Scientist: The target is a DUF7249 family protein from an unclassified Paraburkholderia, a bacterium, and our sequence may be only one domain of it. "DUF" means the domain's function is unknown. The binder is an 87-residue minibinder.

Target sequence: MVDKYNGWTNYETWAVHLWLTNDEGTYHYFCEVIDELKANFEEGDEDAHAEIVGELARHLEAEHEAHMPPMPTSVYTDLLTHALGMVNWHEIAAAMMED

Starting binder sequence: VSDAELERRLRELEEAIRRRASPEEKRDAFRAVIRGAQTPEQAIRAADRIEQAVAENPPVEGPIISMFLFIALFKRRRAKRILRRRQ

This is the structural model for those sequences.
Amino acid sequence: MVDKYNGWTNYETWAVHLWLTNDEGTYHYFCEVIDELKANFEEGDEDAHAEIVGELARHLEAEHEAHMPPMPTSVYTDLLTHALGMVNWHEIAAAMMED
Amino acid sequence: VSDAELERRLRELEEAIRRRASPEEKRDAFRAVIRGAQTPEQAIRAADRIEQAVAENPPVEGPIISMFLFIALFKRRRAKRILRRRQ
Repeated sequence: MVDKYNGWTNYETWAVHLWLTNDEGTYHYFCEVIDELKANFEEGDEDAHAEIVGELARHLEAEHEAHMPPMPTSVYTDLLTHALGMVNWHEIAAAMMED
Repeated sequence: VSDAELERRLRELEEAIRRRASPEEKRDAFRAVIRGAQTPEQAIRAADRIEQAVAENPPVEGPIISMFLFIALFKRRRAKRILRRRQ
């Protein structure tokens, strides 16, 4: 039995996508990333979509890690690290590509 | 584009980075280089030159430089895969 949250892999994935799409500056930044990735593939490249989704997922994860505020090690940072490890960045990237 | 045109675009981009040109000028210069690098060899050369220019001109904070560096490095990885397959 597959447990989804609002159609997403899990709560953590849903929540990250929600916050990303509700922040105008962040959303537009990644839309520009998508446009630039697409511009570098030839028309009819059958692998383009999968490669772009994979690279967008890597970029999404890296940018979120880079903007994480520094925090001292604690039970809270352990729980946060676990929750971020649950995020399906590829699923978020795939959803953004359909816009 | 031709190798000569790519070299001209690279020099313009390097100068824009060095003198900390406006975001719009940097965006245009990055696009001209990255989109103009149409062969695997050109993509590798462009990414290497961009990476060097960014390293030589700290601070490099800002969404434009991080975005286009990421895209250039992606294109380099893809280009290296293509060249390996030509063997």

What does the site on the target look like?

Colleague: It is mostly helical. One stretch offers Y29, E32, V33, E36, L37, A39 and N40, F41 sits in a loop, and a second stretch offers E51, E55, R58 and H59. So there is a greasy strip (Y29, V33, L37, F41) edged with acids, plus a basic corner at R58 and H59. The binder covers it with helices 2 and 4. On helix 2, R27, R31 and R35 face E32 and E36. On helix 4, M67, F68, I71 and F74 lie along the middle, while R77, R78 and R81 reach the acids of the second stretch. The structures and the verdicts on binding below all come from a computational model; none of it has been observed in an experiment.

Scientist: First mutant: M67Q, I71R and F74Y, all on helix 4. M67 touches the target's Y29, E32 and V33, I71 lies against E36, and F74 sits among L37, F41 and E55. True or false: these changes would cost the binder some of its binding to the target.

Colleague: True, and the predicted loss is large. The model finds no placement it trusts, so there are no new contacts to read. Two greasy side chains become polar or charged, which may suit the strip poorly, but three changes together can't be ranked. The parent sequence stays as it was.

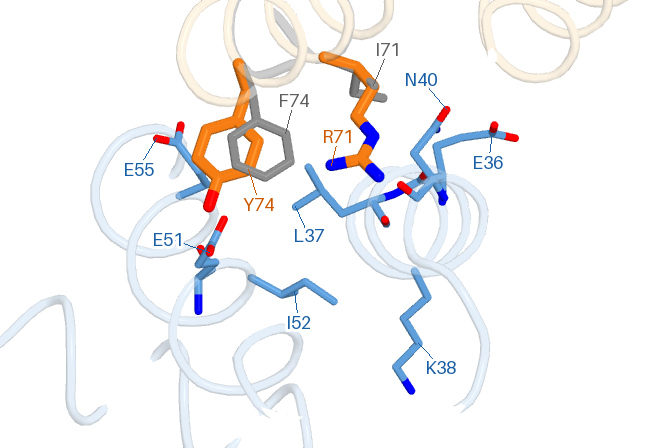
Close-up of F74Y and I71R laid onto the earlier design's pose, with old side chains gray, new ones orange, and target residues E36, L37, K38, N40, E51, I52 and E55 blue. Dashes in these pictures mark polar contacts in a single prediction; the text counts only contacts that most of the models share.

Scientist: Now M67Q alone, at the spot against Y29, E32 and V33. I'm worried it might wreck binding. Should I be?

Colleague: Yes, binding is predicted to worsen, though not to collapse. Q67 hydrogen-bonds to the backbone of Y29 and to E32, and still rests on Y29 and V33. Nearby, F70 reaches V33, F74 reaches I52 and K75 reaches F41, but R31 loses its salt bridge with E32. My inference is that a polar amide is a poorer match than methionine for the greasy surface here. The parent sequence is unchanged.

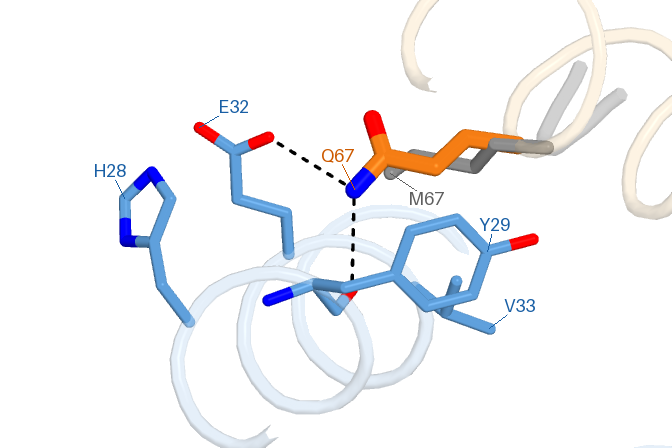
Close-up of M67Q with target residues H28, Y29, E32 and V33.

Scientist: Next mutant: R27K, I34M and R77G. R27 pairs with E32, I34 only grazes N40, and R77 forms a salt bridge with E55 while sitting close to the like-charged R58. Does this cost us anything in binding to the target?

Colleague: Yes, the model expects binding to be lost, by a plain margin. K27 keeps the salt bridge with E32 and M34 still only brushes N40, but G77 has no lasting contact. F70 now meets V33, F74 meets I52 and R78 meets A48. The missing salt bridge to E55 is the likeliest cause, though the three changes came together. We keep the parent sequence.

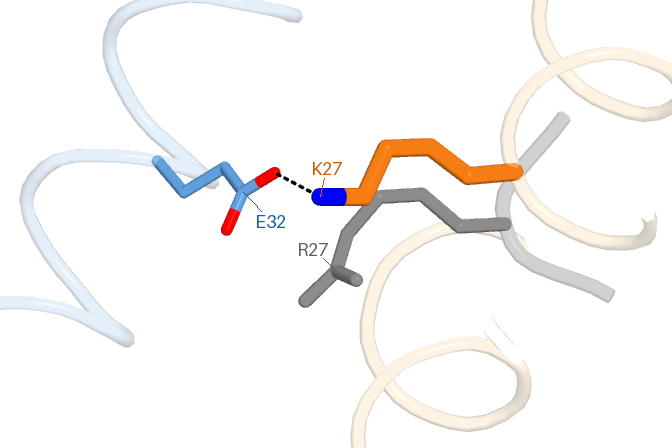
Close-up of R27K with target residue E32.

Scientist: I71R by itself, then. I71 lies against E36. True or false: it would cost the binder some of its binding.

Colleague: True; the predicted loss is large, and the model can't settle on a binding pose. An arginine near E36 sounds attractive on charge alone, yet it doesn't help. Probably this position, in the middle of the interface, tolerates a long charged chain badly. The parent sequence stands.

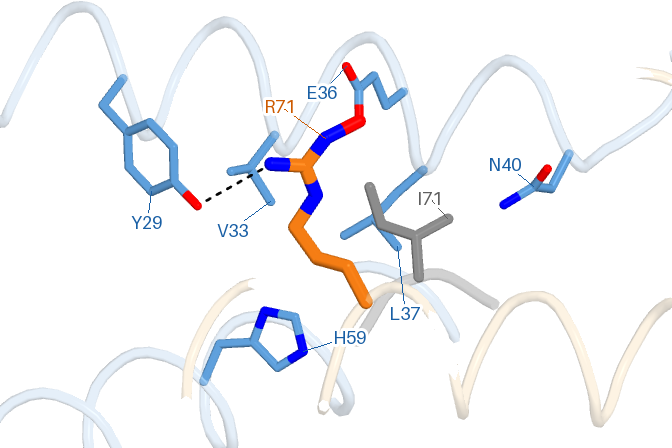
Close-up of I71R with target residues Y29, V33, E36, L37, N40 and H59.

Scientist: Over to helix 2, with R31H. R31 forms salt bridges with E32 and E36 and also lies along E36. Should I be worried about this one?

Colleague: Yes, binding is predicted to be worse, by a plain margin. H31 just grazes E36, and both salt bridges are gone. F70 picks up V33 and L37, and F74 picks up N40, without making up the difference. Histidine is shorter and mostly uncharged at neutral pH, so it is likely a weaker partner for two acids. R31 stays in the parent sequence.

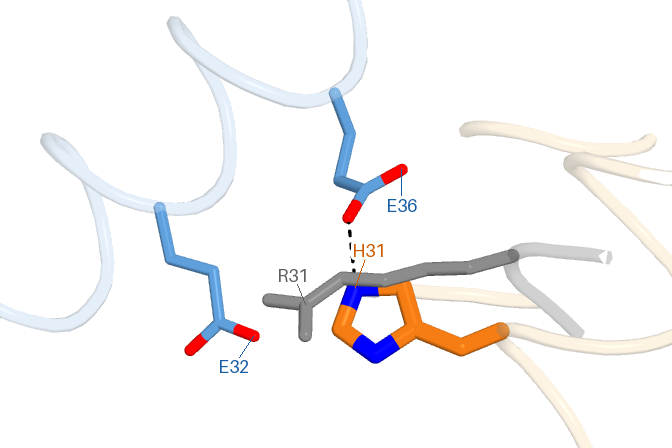
Close-up of R31H with target residues E32 and E36.

Scientist: Back to the isoleucine beside E36, with I71K. Does that cost us anything?

Colleague: Yes, a large predicted loss, again without a believable pose. Lysine is also long and charged, so the inference from I71R carries over: a positive charge here isn't repaid by E36. The parent sequence is kept.

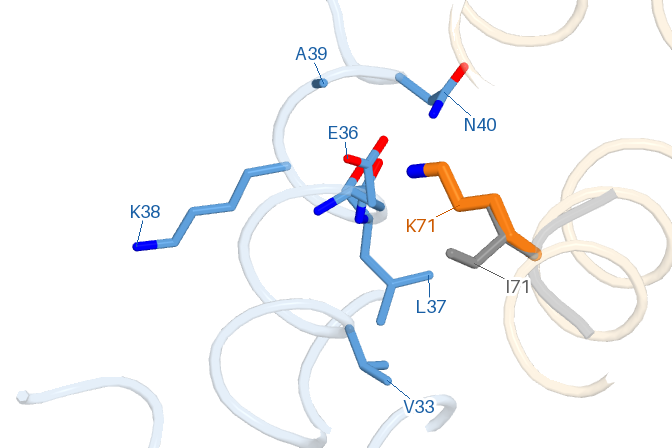
Close-up of I71K laid onto the earlier design's pose, with target residues V33, E36, L37, K38, A39 and N40.

Scientist: A triple mutant: P63M, F68R and I71F. P63 touches Y29, while F68 and I71 both lie against E36. True or false: binding would suffer.

Colleague: True, and heavily, by the model's estimate. No reliable pose emerges, so the contacts can't explain the result or say which change matters most. The parent sequence doesn't move.

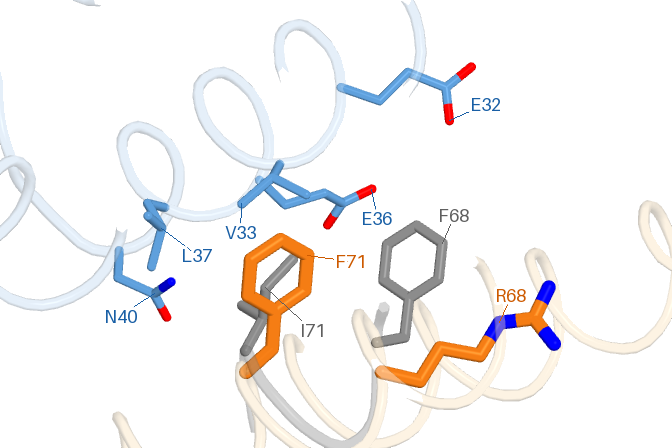
Close-up of I71F and F68R with target residues E32, V33, E36, L37 and N40.

Scientist: Next, R31H again, now with F74N and R77Q. R31 pairs with E32 and E36, F74 sits among L37, F41 and E55, and R77 pairs with E55 near R58. Might this wreck binding?

Colleague: Yes, the predicted drop is large, and the pose is lost. R31H alone gave a smaller loss, so the rest presumably comes from F74N, R77Q or both. Asparagine is small and polar, a doubtful substitute for a phenylalanine between L37 and F41. The parent sequence remains.

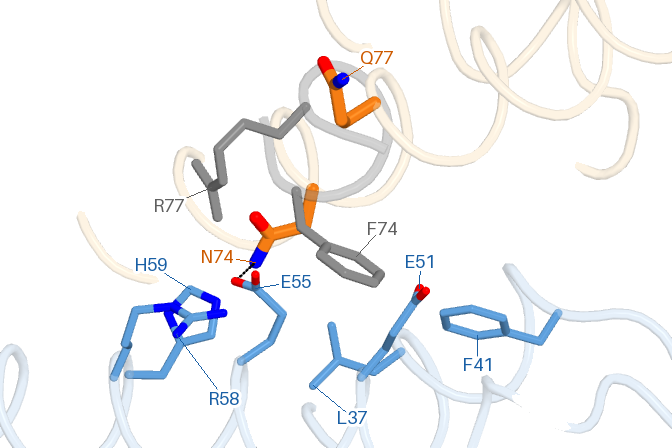
Close-up of F74N and R77Q with target residues L37, F41, E51, E55, R58 and H59.

Scientist: Then R31W, R35Q and F70L. R31 holds E32 and E36, R35 has a salt bridge with E36 and touches A39, and F70 touches E55, R58 and H59. Any cost in binding?

Colleague: Yes, a large one is predicted, with no pose worth reading. Losing the charge at R31 is a plausible part of it, since R31H alone was also predicted to be worse. The shares of the other two are unknown. No change to the parent sequence.

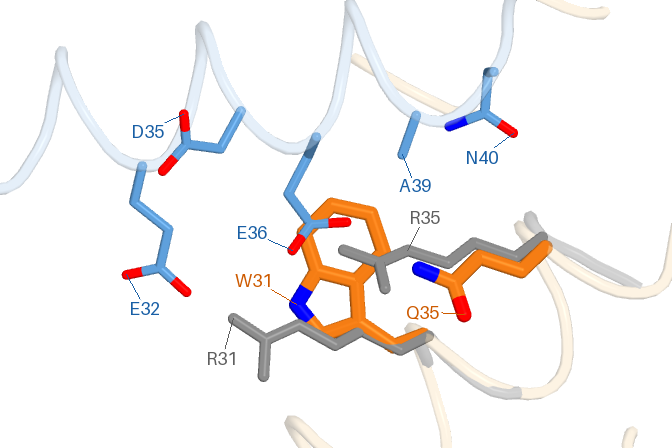
Close-up of R31W and R35Q laid onto the earlier design's pose, with target residues E32, D35, E36, A39 and N40.

Scientist: The same three positions, different residues: R31H, R35P and F70N. The old contacts are those I just listed. True or false: this mutant would cost the binder some of its binding.

Colleague: False; it is predicted to gain binding, by a large margin. H31 hydrogen-bonds to E36, P35 rests on A39 and N40, and N70 hydrogen-bonds to R58 while touching H59. R31H alone was a predicted loss, so the gain more likely comes from R35P, F70N or the two together. A polar asparagine may simply suit the charged R58 better than phenylalanine does. All three changes are carried forward, so the parent sequence now has H31, P35 and N70.

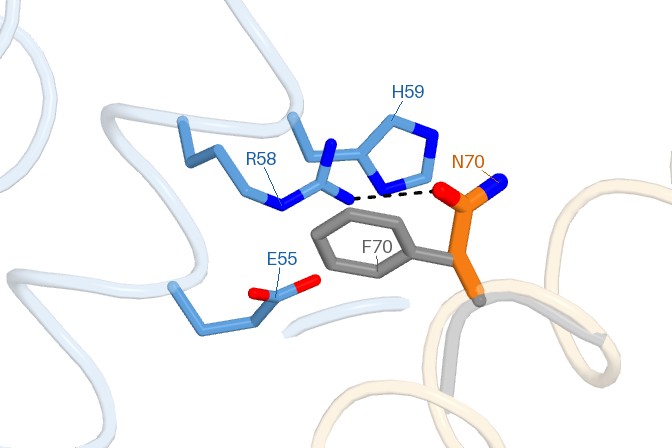
Close-up of F70N with target residues E55, R58 and H59.

Scientist: From that new parent sequence: N70K, R78I and R81Y. N70 bonds to R58 and touches H59, R78 lies on F41 and pairs with E51, and R81 also pairs with E51. Should I be worried?

Colleague: Yes, binding is predicted to fall sharply, and the model has no firm pose. Two of the changes remove positive charges that face E51, which is a likely contributor, but nothing here separates them from N70K. The parent sequence keeps N70, R78 and R81.

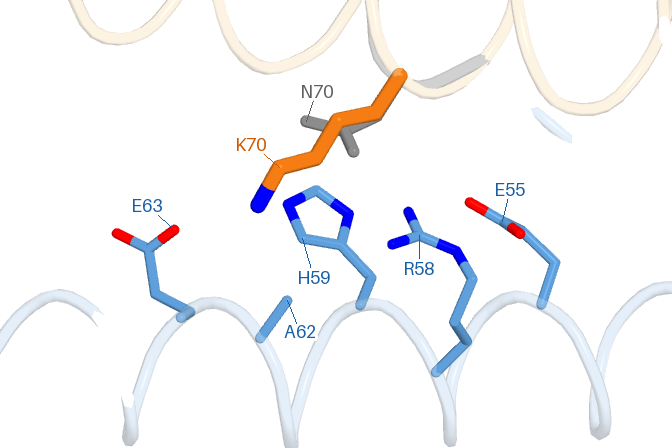
Close-up of N70K laid onto the earlier design's pose, with target residues E55, R58, H59, A62 and E63.

Scientist: M67F alone. In this parent sequence M67 makes a backbone hydrogen bond to Y29, and it touches Y29, E32 and V33. Does the change cost us anything?

Colleague: Yes, a large predicted loss, with no settled pose. Phenylalanine is greasy too, so greasiness alone isn't enough. Its stiffer, bulkier ring probably fits less well than methionine's flexible chain. M67 stays.

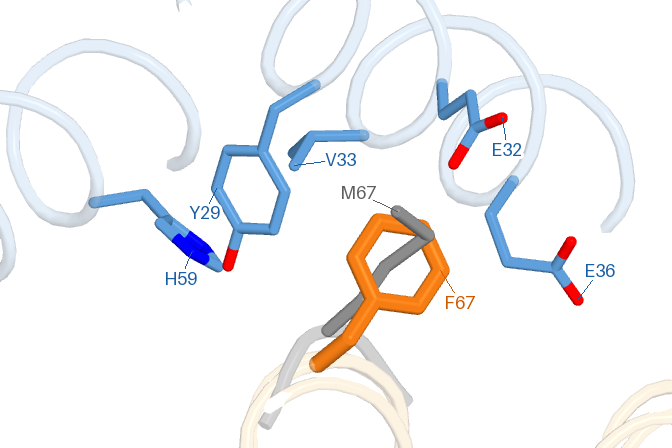
Close-up of M67F with target residues Y29, E32, V33, E36 and H59.

Scientist: Next, F68R, F74H and R78K. F68 lies against E36, F74 sits among L37, F41, E51 and E55, and R78 touches F41 and pairs with E51. True or false: binding would drop.

Colleague: True, a large drop is predicted. This time there is a pose to read, and the binder has shifted. R68 does form a salt bridge with E36, but K78 pairs with D47 instead of E51, and H74 barely reaches E51. H31 now meets A39, I34 meets N40, and P35 swaps A39 for F41. R27 loses E32, and P63 loses Y29. I suspect the smaller, more polar histidine gives up too much greasy contact, though the changes can't be separated. The parent sequence stands.

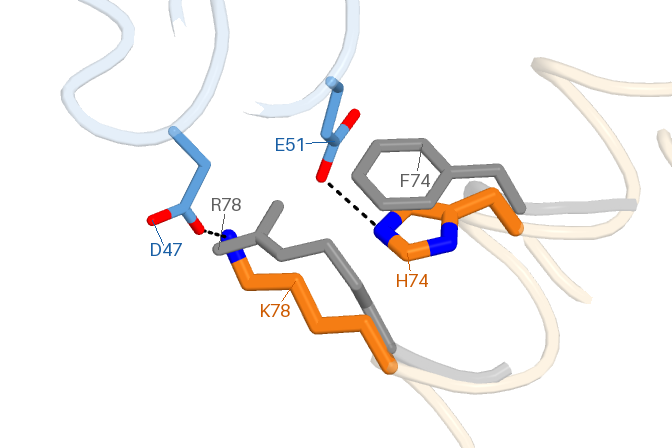
Close-up of F74H and R78K, the old binder laid onto the new pose, with target residues D47 and E51.

Scientist: A43L, M67V and R78Q. A43, on helix 3, has no steady contact with the target, M67 covers Y29, E32 and V33, and R78 holds F41 and E51. Might this wreck binding?

Colleague: Yes, the model expects a large loss and offers no dependable pose. Glutamine can't replace arginine's charge opposite E51, which may be part of it, but the valine and the leucine could matter too. The parent sequence is unaltered.

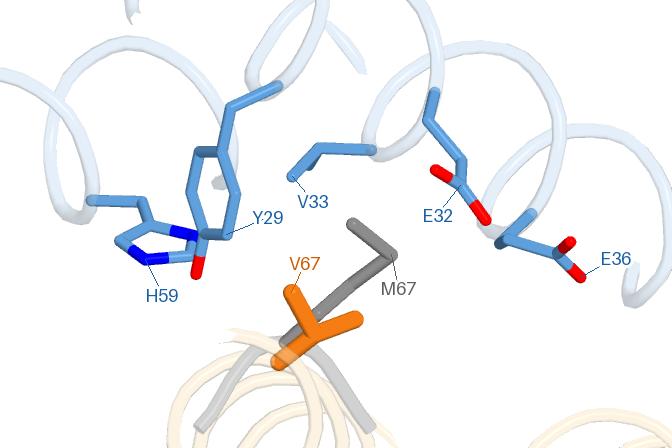
Close-up of M67V laid onto the earlier design's pose, with target residues Y29, E32, V33, E36 and H59.

Scientist: K75Y, R77K and R78M. K75 hydrogen-bonds to N40 and lies against it, R77 pairs with E55 close to R58, and R78 holds F41 and E51. Is there a cost?

Colleague: Yes, a large one is predicted, and the pose is not trustworthy. R77K keeps its charge, whereas K75Y and R78M each give one up, so those two look the likelier culprits. That is only a guess from charge. We stay with the parent sequence.

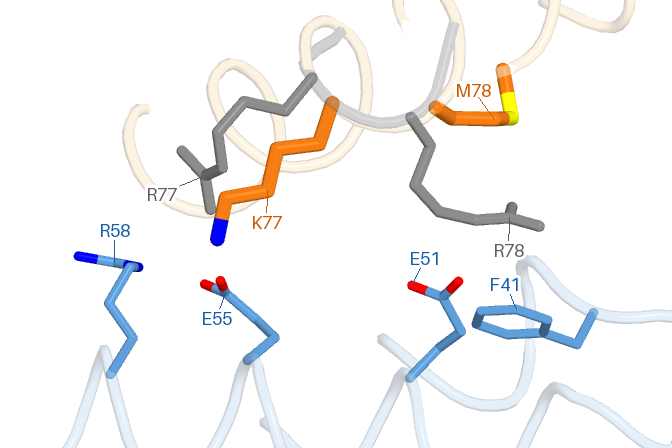
Close-up of R78M and R77K laid onto the earlier design's pose, with target residues F41, E51, E55 and R58.

Scientist: H31R, on helix 2. H31 has its hydrogen bond to E36. True or false: the change would cost the binder some binding.

Colleague: False; binding is predicted to improve, by a plain margin. R31 forms salt bridges with both E32 and E36 and lies along E36, while P35 lets go of A39. A full positive charge between two acids is the likely reason, and it agrees with the loss predicted for R31H. The parent sequence now carries R31, P35 and N70.

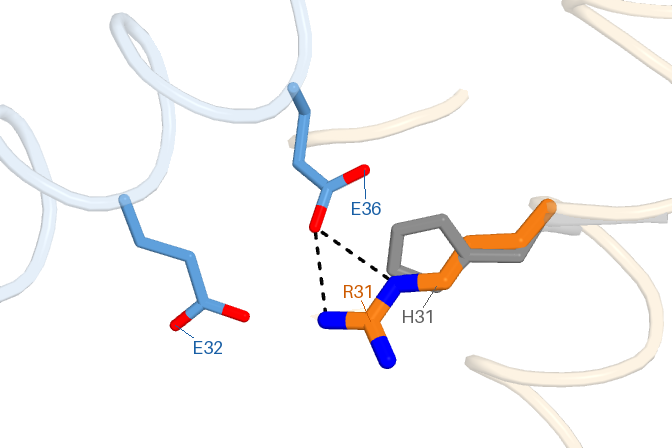
Close-up of H31R with target residues E32 and E36.

Scientist: And F68I, where F68 lies against E36. Should I be worried?

Colleague: Yes, a large loss is predicted. I68 has no lasting contact with the target. R27 and F30 move in against E32 and E36, but K75 no longer rests on N40. Isoleucine is smaller and has no ring, so it probably can't fill phenylalanine's place. F68 stays.

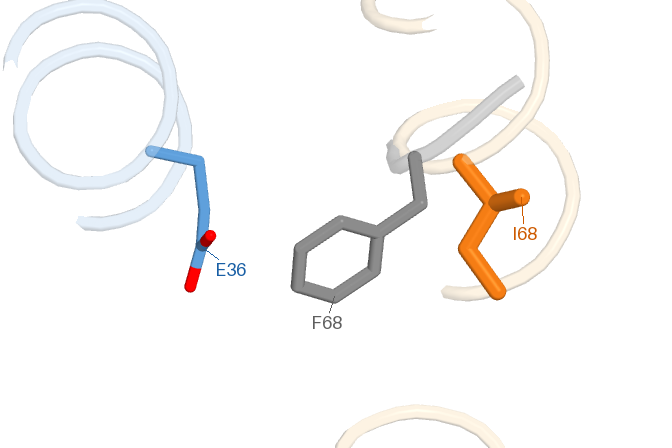
Close-up of F68I with target residue E36.

Scientist: So which sequence comes out best overall?

Colleague: The parent sequence as it now stands. It differs from the start by just R35P and F70N, and it is predicted to bind far better.

Best binder sequence: VSDAELERRLRELEEAIRRRASPEEKRDAFRAVIPGAQTPEQAIRAADRIEQAVAENPPVEGPIISMFLNIALFKRRRAKRILRRRQ

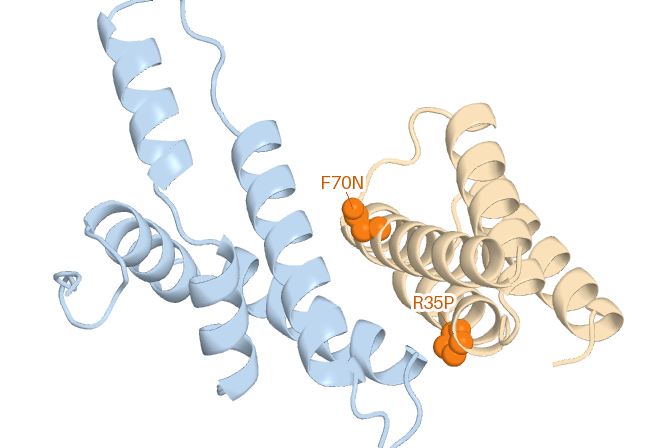
The whole final complex, target pale blue and binder pale orange, with the side chains that differ from the start as orange spheres.

Scientist: What does this target want from a binder, then?

Colleague: On helix 2, the predictions favor positive charge facing E32 and E36. Arginine at 31 has the clearest support, since histidine there looked worse in both backgrounds. At 27, lysine kept the salt bridge to E32, but only within a losing set. Proline at 35 and asparagine at 70 arrived together, so they share the credit for the large gain.

In the middle of helix 4, they favor side chains of particular shapes. Methionine suits 67: glutamine alone was worse, and phenylalanine alone far worse. Phenylalanine suits 68, where isoleucine alone failed badly. Isoleucine suits 71, where arginine and lysine each failed alone, despite E36 next door. Phenylalanine at 74 looks important too, but its replacements were only tried in company.

Toward the end of helix 4, they favor keeping K75 by N40, R77 by E55, and R78 and R81 by E51. Every set that altered any of these was predicted to lose binding, though none was tested alone. What to avoid, then, is a charge at 71, a weaker base at 31, and the idea that a nearby acid always rewards a new positive charge.